Designing a minibinder against an RNase H type-1 domain-containing protein

The starting design is a 93-residue minibinder that rests its first and third helices against a largely helical face of the target, an RNase H type-1 domain-containing protein from Acereae. All structures and binding effects described here are computed, not measured.

Target sequence: MADLKNCSIAWNPPAQEWIKLNVDGSRNPVLGTIAAGGVIRDHRKKWLSGFALNKGTDSVNEAEVWGIFEGLKLVWKEGHKKVVVESDSQNVVLLLTKTSSINHPLLSIIQACKDMIACDWSCHILHAYRETNRVDDGLACLGHSLDLGITIFKGPPSQIIGVLEDDFKGTSFARRVPIL

Starting design: DKELEKFLKRVEGRLPKNLAKLIRKVIEAVDNGEISEDIAMLAIFDLQGAYIEAEMREKPNANEEHVKAEMKEALKEAGLDADKIMKEVFGDQ

Backbone model:
Amino acid sequence: MADLKNCSIAWNPPAQEWIKLNVDGSRNPVLGTIAAGGVIRDHRKKWLSGFALNKGTDSVNEAEVWGIFEGLKLVWKEGHKKVVVESDSQNVVLLLTKTSSINHPLLSIIQACKDMIACDWSCHILHAYRETNRVDDGLACLGHSLDLGITIFKGPPSQIIGVLEDDFKGTSFARRVPIL
Amino acid sequence: DKELEKFLKRVEGRLPKNLAKLIRKVIEAVDNGEISEDIAMLAIFDLQGAYIEAEMREKPNANEEHVKAEMKEALKEAGLDADKIMKEVFGDQ
């Protein structure tokens, strides 16, 4: 069992010349749908792009992985070559960053993300705590009420303005985290 | 071009024949100067996503009209002749 300590955590912008892609998935048990959301911000905490993805009812994969796939496509489309991807799923981060044997590729959105990560760019996949992943969470939740597929936001939708302003201000949260 | 060929070699052994043929058509367009490498990569990502989504619906079939429509749209967004390419890869279906 790992020892824990109390820490103050907040969303942090990426280093200069990098962009940060935050991705989250959402499941709506009433509608039976899954969705994802993502946001791209620069080192000055500026909103560059965002998206919501409505996957409907048929996915057997985690919505967050599809969100990362769509987010990486958006990063590529917008011409960024240095990206940090943050996910609050430790399992997804592990699956995307560990070395794996040759596996069956036809059902693996994980492998498609790995193939994109391996392209000619600087792409890092990191874990973020859920308290610092609220903008993309809001976008994921919004995705359930949007048209099937991806919706791109050139500017932040009103539903997430509050959490976006919190991140911009550096709002912090108390959390017990493992001692490294 | 060199990065696109590395990408294809990395993934082609895991791809269905028709999807691999579509990706080769996209690479040929880059080689012919019709589209940029970055646009080609986006199209390839879209084609992969459409195929993977179809597989998750328990009846993976490149003939499914929804999947073919998504593939055509990806090719159109890349600036390619989607109808011609789809016909060359899938025939007169």

The binder's first helix lies over target Gln111, Asp115 and their neighbours. Its third helix runs from target Trp76 and Lys73 to Trp66, mixing hydrophobic contacts with salt bridges. Each trial is compared with the parent sequence, the best design so far.

Trial 1 is R14M/D46G. Binder Arg14 packs against target Gln111 and forms a salt bridge with Asp115, while binder Asp46 pairs with target Lys73. Predicted affinity falls sharply, and the variant cannot be placed reliably on the target. Both mutations remove a complementary charge, and glycine may also loosen the third helix.

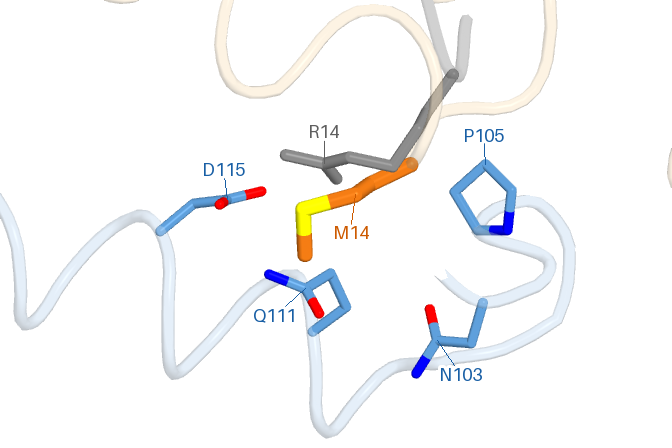
R14M, laid onto the parent's pose near target Gln111 and Asp115, with the old side chain gray, the new one orange and target residues blue. These views use one predicted model apiece and draw its polar contacts as dashes; a bond that most other predictions lack is treated as absent in the text.

Trial 2 makes R14L/I52W/E53W. Besides Arg14, it replaces Ile52, which touches target Trp66 and Ile109, and Glu53, which lies against Trp66 and pairs with target Lys55. The result is a large fall in predicted affinity. Leu14 only grazes the target, Trp52 reaches target Trp66 and Leu106 through Ser108, and Trp53 meets Lys55 without a salt bridge. Binder Arg10 also loses its hydrogen bond to target Asp115, suggesting that the added bulk shifts the binder.

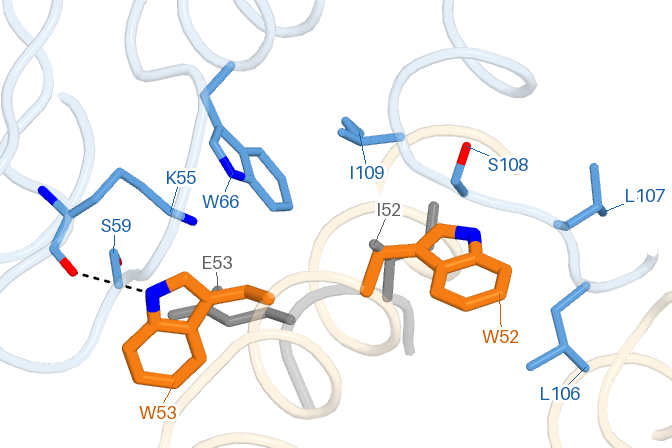
I52W/E53W near target Lys55, Trp66, Leu106 and Ile109.

Trial 3 tests E3Q/Q48V/E55K. Binder Glu3 sits against the like-charged target Asp120, Gln48 brushes target Asp115, and Glu55 has no steady partner. Predicted affinity is about the same. Gln3 touches target Trp76 and Asp120, and Val48 meets target Leu107, but binder Phe7 and Phe45 each give up some packing. Gains and losses may cancel, and the parent sequence is kept.

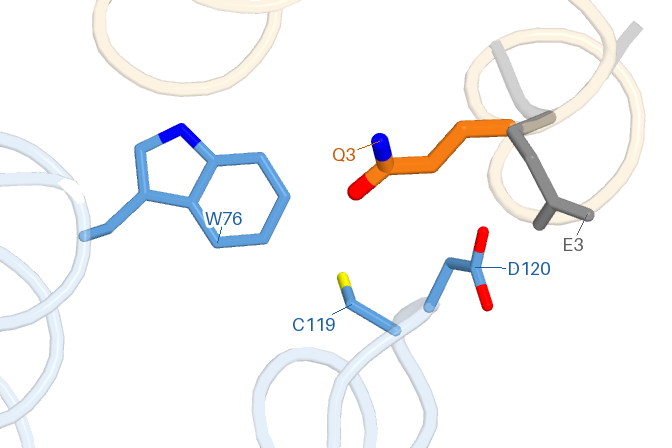
E3Q beside target Trp76, Cys119 and Asp120.

Trial 4 introduces R10F/L42N/R57K. Binder Arg10 hydrogen-bonds to the backbone of target Asp115 and touches Ala118. Binder Leu42 packs against target Lys73, Trp76 and Lys77, while Arg57 lightly contacts target Asp58. Predicted affinity falls steeply, and no dependable complex emerges. Phenylalanine cannot supply arginine's hydrogen bond, and asparagine offers less nonpolar surface than leucine, so either could contribute.

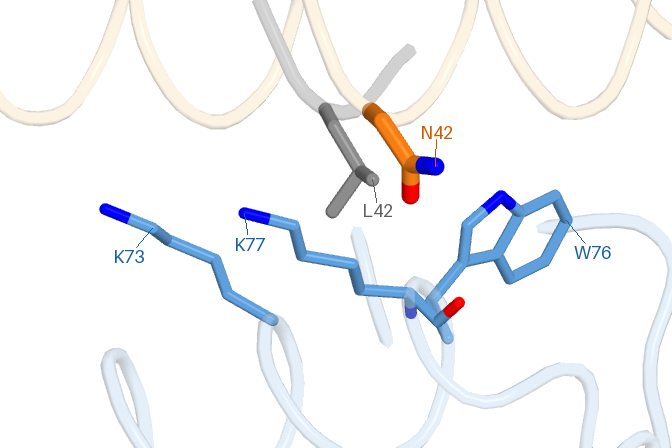
L42N with target Lys73, Trp76 and Lys77.

Trial 5, L42N/D46I, changes Leu42 and Asp46, which both contact target Lys73. Predicted affinity falls a long way. Asn42 retains only target Lys77, and Ile46 hardly reaches Lys73. The lysine has lost both the packing along its side chain and the acid at its tip, a plausible cause.

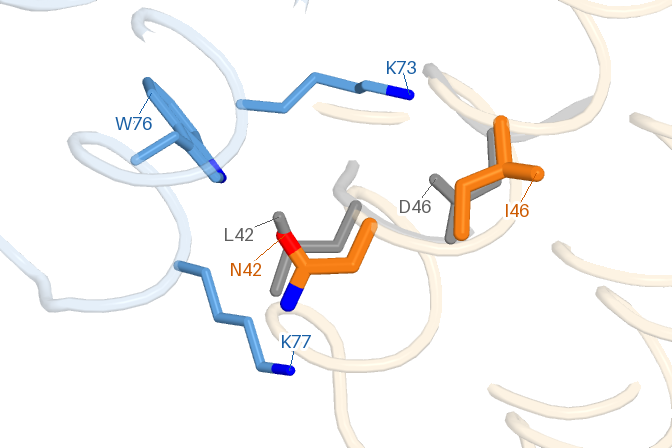
L42N/D46I facing target Lys73, Trp76 and Lys77.

Trial 6 combines D46P/I52L/M56L. Asp46 pairs with target Lys73, Ile52 touches target Trp66 and Ile109, and Met56 lies against target Val60, Asn61 and Trp66. There is a steep fall in predicted affinity, with the binder's position left uncertain. Proline is the likeliest culprit, since it removes the salt bridge and disrupts helical hydrogen bonding, but the leucines are not tested separately.

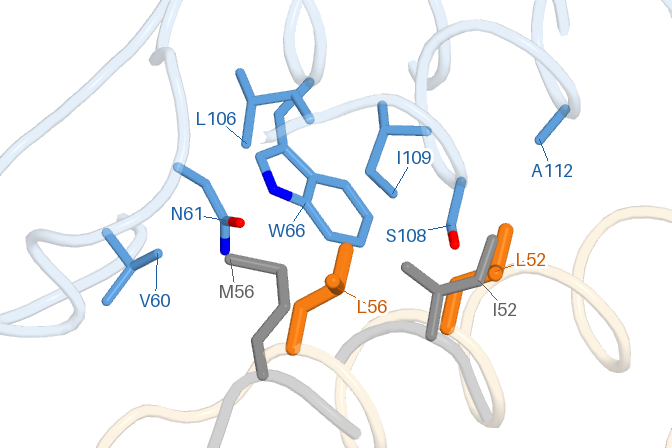
M56L/I52L near target Val60, Asn61, Trp66 and Ile109.

Trial 7 is D46E/I52V/E53L, altering the acid paired with target Lys73 and the Ile52 and Glu53 contacts on target Trp66. Predicted affinity falls. Glu46 keeps the salt bridge, Val52 trades target Ile109 for Leu107, and Leu53 stays on Trp66 without pairing with target Lys55. Binder Gln48 gains a hydrogen bond to target Asp115, but binder Met56 leaves Trp66. The smaller valine or longer acid may seat the helix less well.

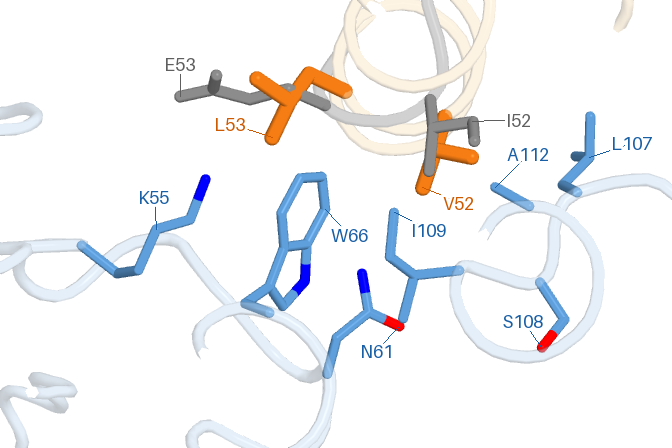
I52V/E53L around target Lys55, Trp66, Leu107 and Ile109.

Trial 8 makes F45H/R57M. Binder Phe45 nests among target Lys73, Trp76, Met116 and Cys119, whereas Arg57 just skims target Asp58. Predicted affinity falls heavily. His45 holds Lys73 and Met116 but loses Trp76 and Cys119, and Met57 has no lasting contact. A smaller, more polar ring probably suits this mostly hydrophobic pocket poorly.

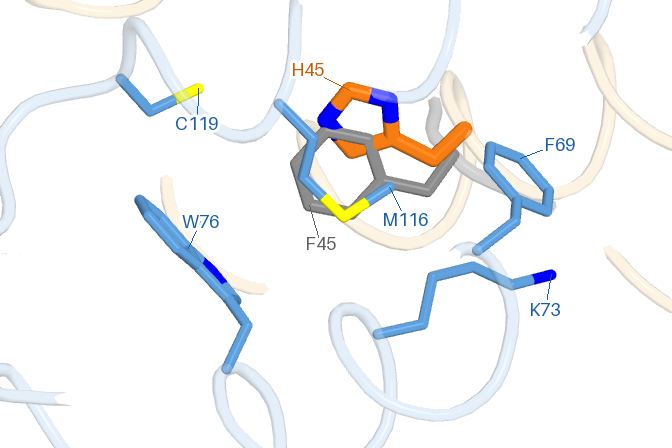
F45H among target Phe69, Lys73, Trp76, Met116 and Cys119.

Trial 9 tests D1S/F7Y. Binder Asp1 has no steady target contact, and Phe7 packs against target Asp115 and Cys119. Predicted affinity rises, and the variant becomes the parent sequence. Tyr7 has the same partners as phenylalanine and Ser1 remains free, so the contacts do not explain the gain. A hydroxyl may suit this polar edge, or losing a negative charge may help near the target's aspartates.

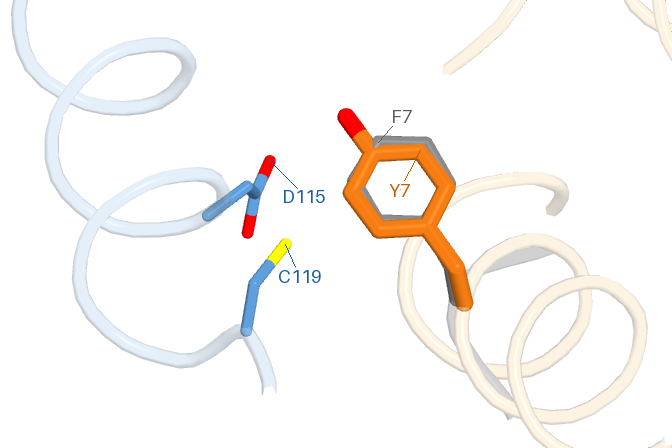
F7Y against target Asp115 and Cys119.

Trial 10 introduces V11A/L42M/F45Y. Binder Val11 rests on target Asp115, while Leu42 and Phe45 share target Lys73 and Trp76. A large fall in predicted affinity follows. Ala11 scarcely reaches Asp115, Met42 loses Lys73, and Tyr45 loses target Trp76 and Cys119, as histidine did. That repeated pattern suggests the pocket disfavors polar rings, although all three mutations shed contacts.

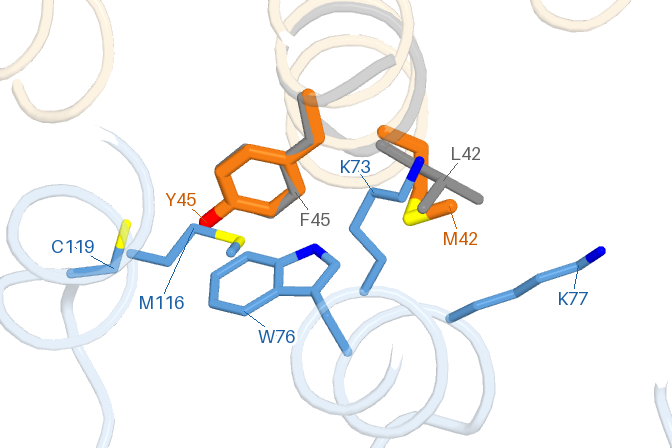
F45Y/L42M with target Lys73, Trp76, Lys77, Met116 and Cys119.

Trial 11 is R14K/L42H/G49P. Binder Arg14 pairs with target Asp115, Leu42 lies across target Lys73, Trp76 and Lys77, and Gly49 grazes target Trp66 and Phe69. Predicted affinity falls sharply, leaving no trustworthy binding arrangement. A proline in the middle of the third helix could be enough to distort it, so little can be concluded about the lysine or histidine.

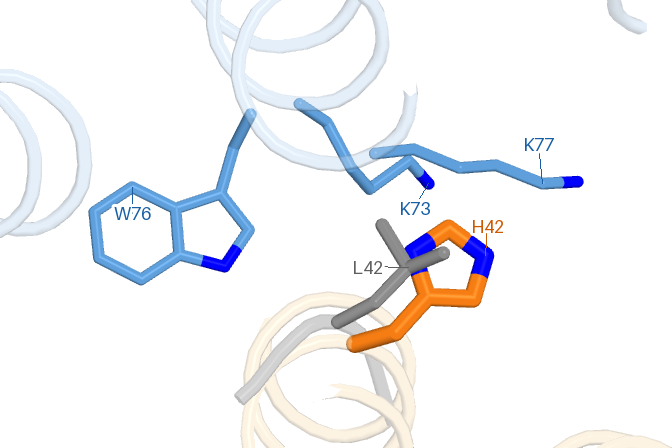
L42H beside target Lys73, Trp76 and Lys77.

Trial 12 combines A40G/E55K/E58G. Binder Ala40 and the loop residue Glu58 have no steady target partners, while Glu55 hydrogen-bonds to target Ser108 in the current parent sequence. Predicted affinity rises, and all three mutations are carried forward. Lys55 only brushes Ser108 and neither glycine engages the target. Elsewhere, binder Glu3 gains a hydrogen bond to the backbone of target Asp120, Met41 reaches target Cys119, and Arg57 settles against target Asp58. The benefit may come indirectly from better seating or reduced negative charge. E55K also appeared in trial 3 without a net gain, so it cannot be credited alone.

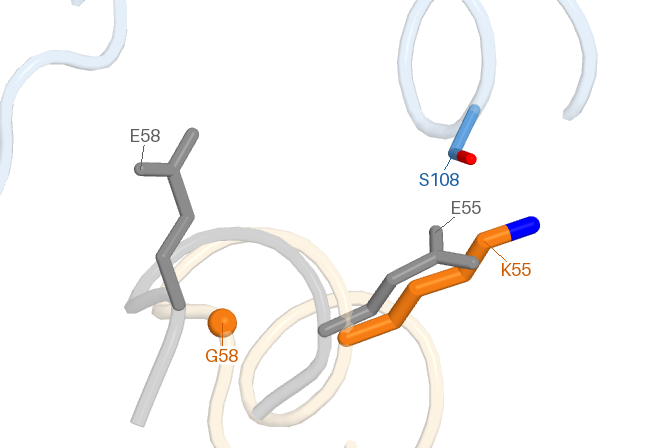
E55K/E58G near target Ser108.

Trial 13 makes Y7D/R10K/K55E. Binder Tyr7 packs on target Asp115 and Cys119, and Lys55 is just within reach of target Ser108. Binder Arg10 touches target Ala118 and now holds Asp115 by both a backbone hydrogen bond and a salt bridge. Predicted affinity falls far below that of the parent sequence. Asp7 and Lys10 have no steady contacts, Glu55 grazes target Leu107, and binder Glu3 and Val11 also lose their hold. Replacing a ring with an acid beside target Asp115 probably helps push the first helix away.

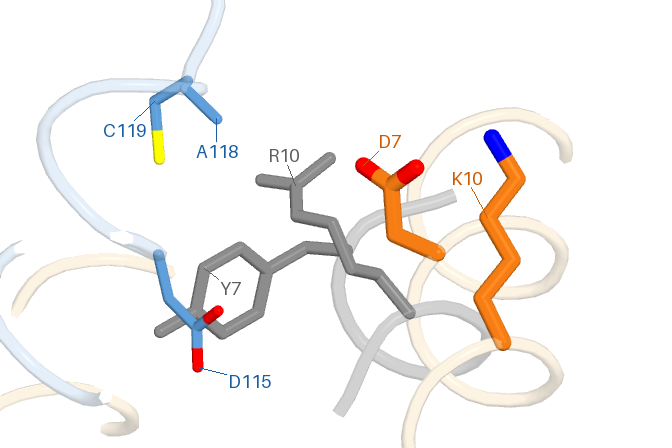
R10K/Y7D near target Asp115, Ala118 and Cys119.

Trial 14 tests L42T/M56E. In this parent sequence, Leu42 touches target Lys73 and Lys77, and Met56 packs against target Asn61, Trp66, Leu106 and Ile109. Predicted affinity holds about level, so neither mutation is kept. Thr42 retains Lys73, while Glu56 hydrogen-bonds to Asn61 and Trp66 and still packs on the tryptophan. These bonds may offset the lost hydrophobic contacts. Leucine is evidently not indispensable at position 42 in this combination.

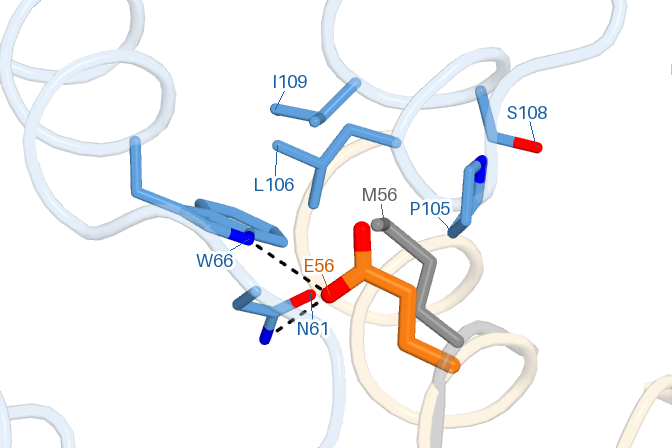
M56E with target Asn61, Trp66, Leu106 and Ile109.

Trial 15, R10E/F45N, replaces the arginine that holds target Asp115 and the phenylalanine set among target Lys73, Trp76, Met116 and Cys119. Predicted affinity falls steeply, and the model finds no convincing placement. Glutamate would be expected to repel Asp115, and asparagine is too small and polar to stand in for the ring, so both helices probably lose support.

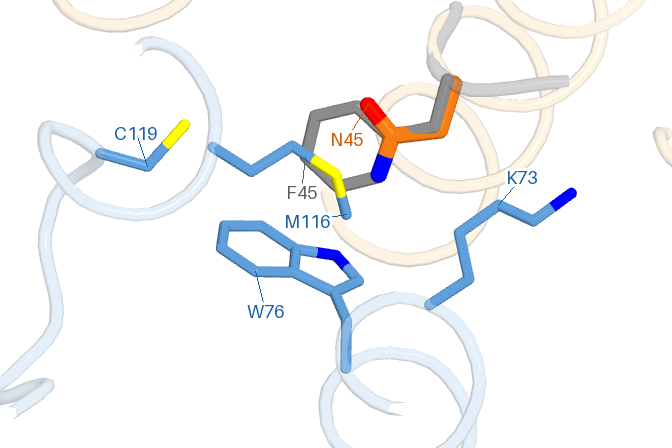
F45N, laid onto the parent's pose among target Lys73, Trp76, Met116 and Cys119.

Trial 16 is E3Q/E53L. Binder Glu3 hydrogen-bonds to the backbone of target Asp120 despite their like charges, and Glu53 pairs with target Lys55 while touching Trp66. Predicted affinity is essentially unchanged, and the parent sequence stays. Gln3 keeps the hydrogen bond without the repulsion, and Leu53 keeps the packing without the salt bridge. Either both effects are small or they cancel, which suggests E53L was not the main problem in trial 7.

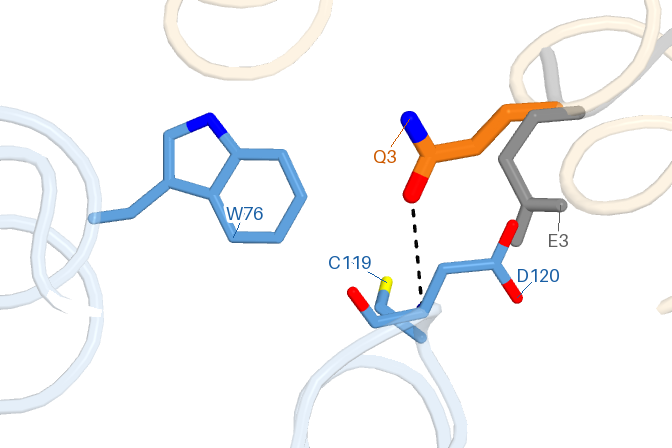
E3Q next to target Trp76, Cys119 and Asp120.

Trial 17 introduces E3D/D38E. Glu3 contacts target Asp120, while binder Asp38 forms a salt bridge with target Lys81 and a backbone hydrogen bond with Trp76. Predicted affinity stays much the same, and the mutations are not kept. Asp3 loses its hydrogen bond and packing but remains near Asp120, and Glu38 keeps the backbone bond while losing Lys81. These edge contacts appear to contribute little.

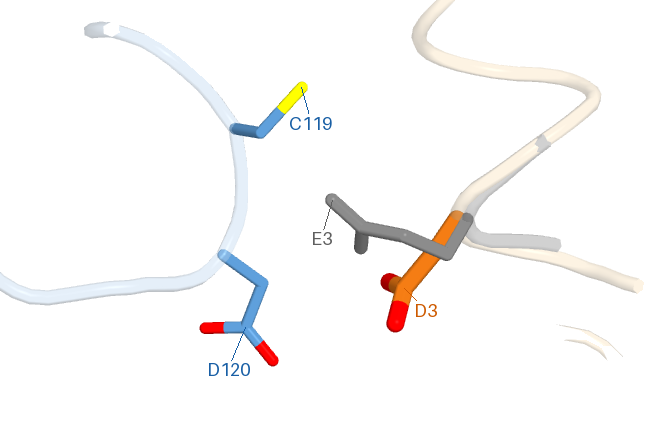
E3D near target Cys119 and Asp120.

The best design comes from trial 12 and carries D1S/F7Y/A40G/E55K/E58G. Its predicted affinity is far above that of the starting design, and its interface is modelled with confidence.

Final design: SKELEKYLKRVEGRLPKNLAKLIRKVIEAVDNGEISEDIGMLAIFDLQGAYIEAKMRGKPNANEEHVKAEMKEALKEAGLDADKIMKEVFGDQ

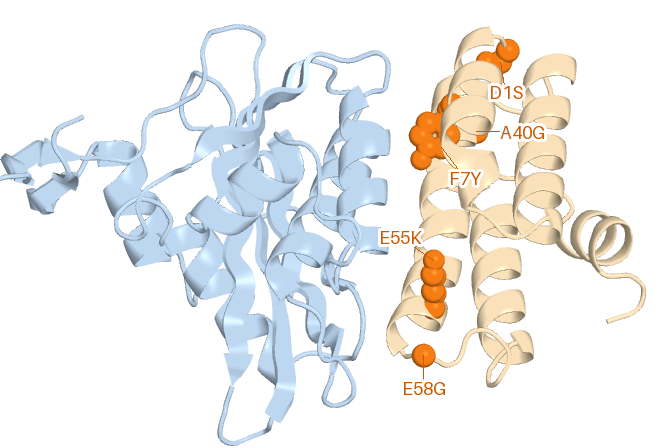
The final complex, with the target pale blue, the binder pale orange and side chains that differ from the start shown as orange spheres.

The predictions favor a binder that holds this target with both helices. On the first, they favor an aromatic residue at position 7, tyrosine in the best design, with Val11 and the arginines at 10 and 14 gathered around target Asp115. On the third, they favor Phe45 in the pocket formed by target Lys73, Trp76, Met116 and Cys119, Asp46 paired with Lys73, and Ile52 against target Trp66 and Ile109. Every trial replacing Arg10, Arg14, Phe45, Asp46 or Ile52 lowers predicted affinity, though always alongside other mutations, so their individual importance is inferred.

Binder positions 3, 38, 53 and 56 look more tolerant, and position 42 accepts leucine or, together with Glu56, threonine, both of which keep contact with target Lys73. The predictions argue against acids facing target Asp115, polar replacements for Phe45, bulky tryptophans introduced together at 52 and 53, and proline or loss of the acid at 46 in the third helix.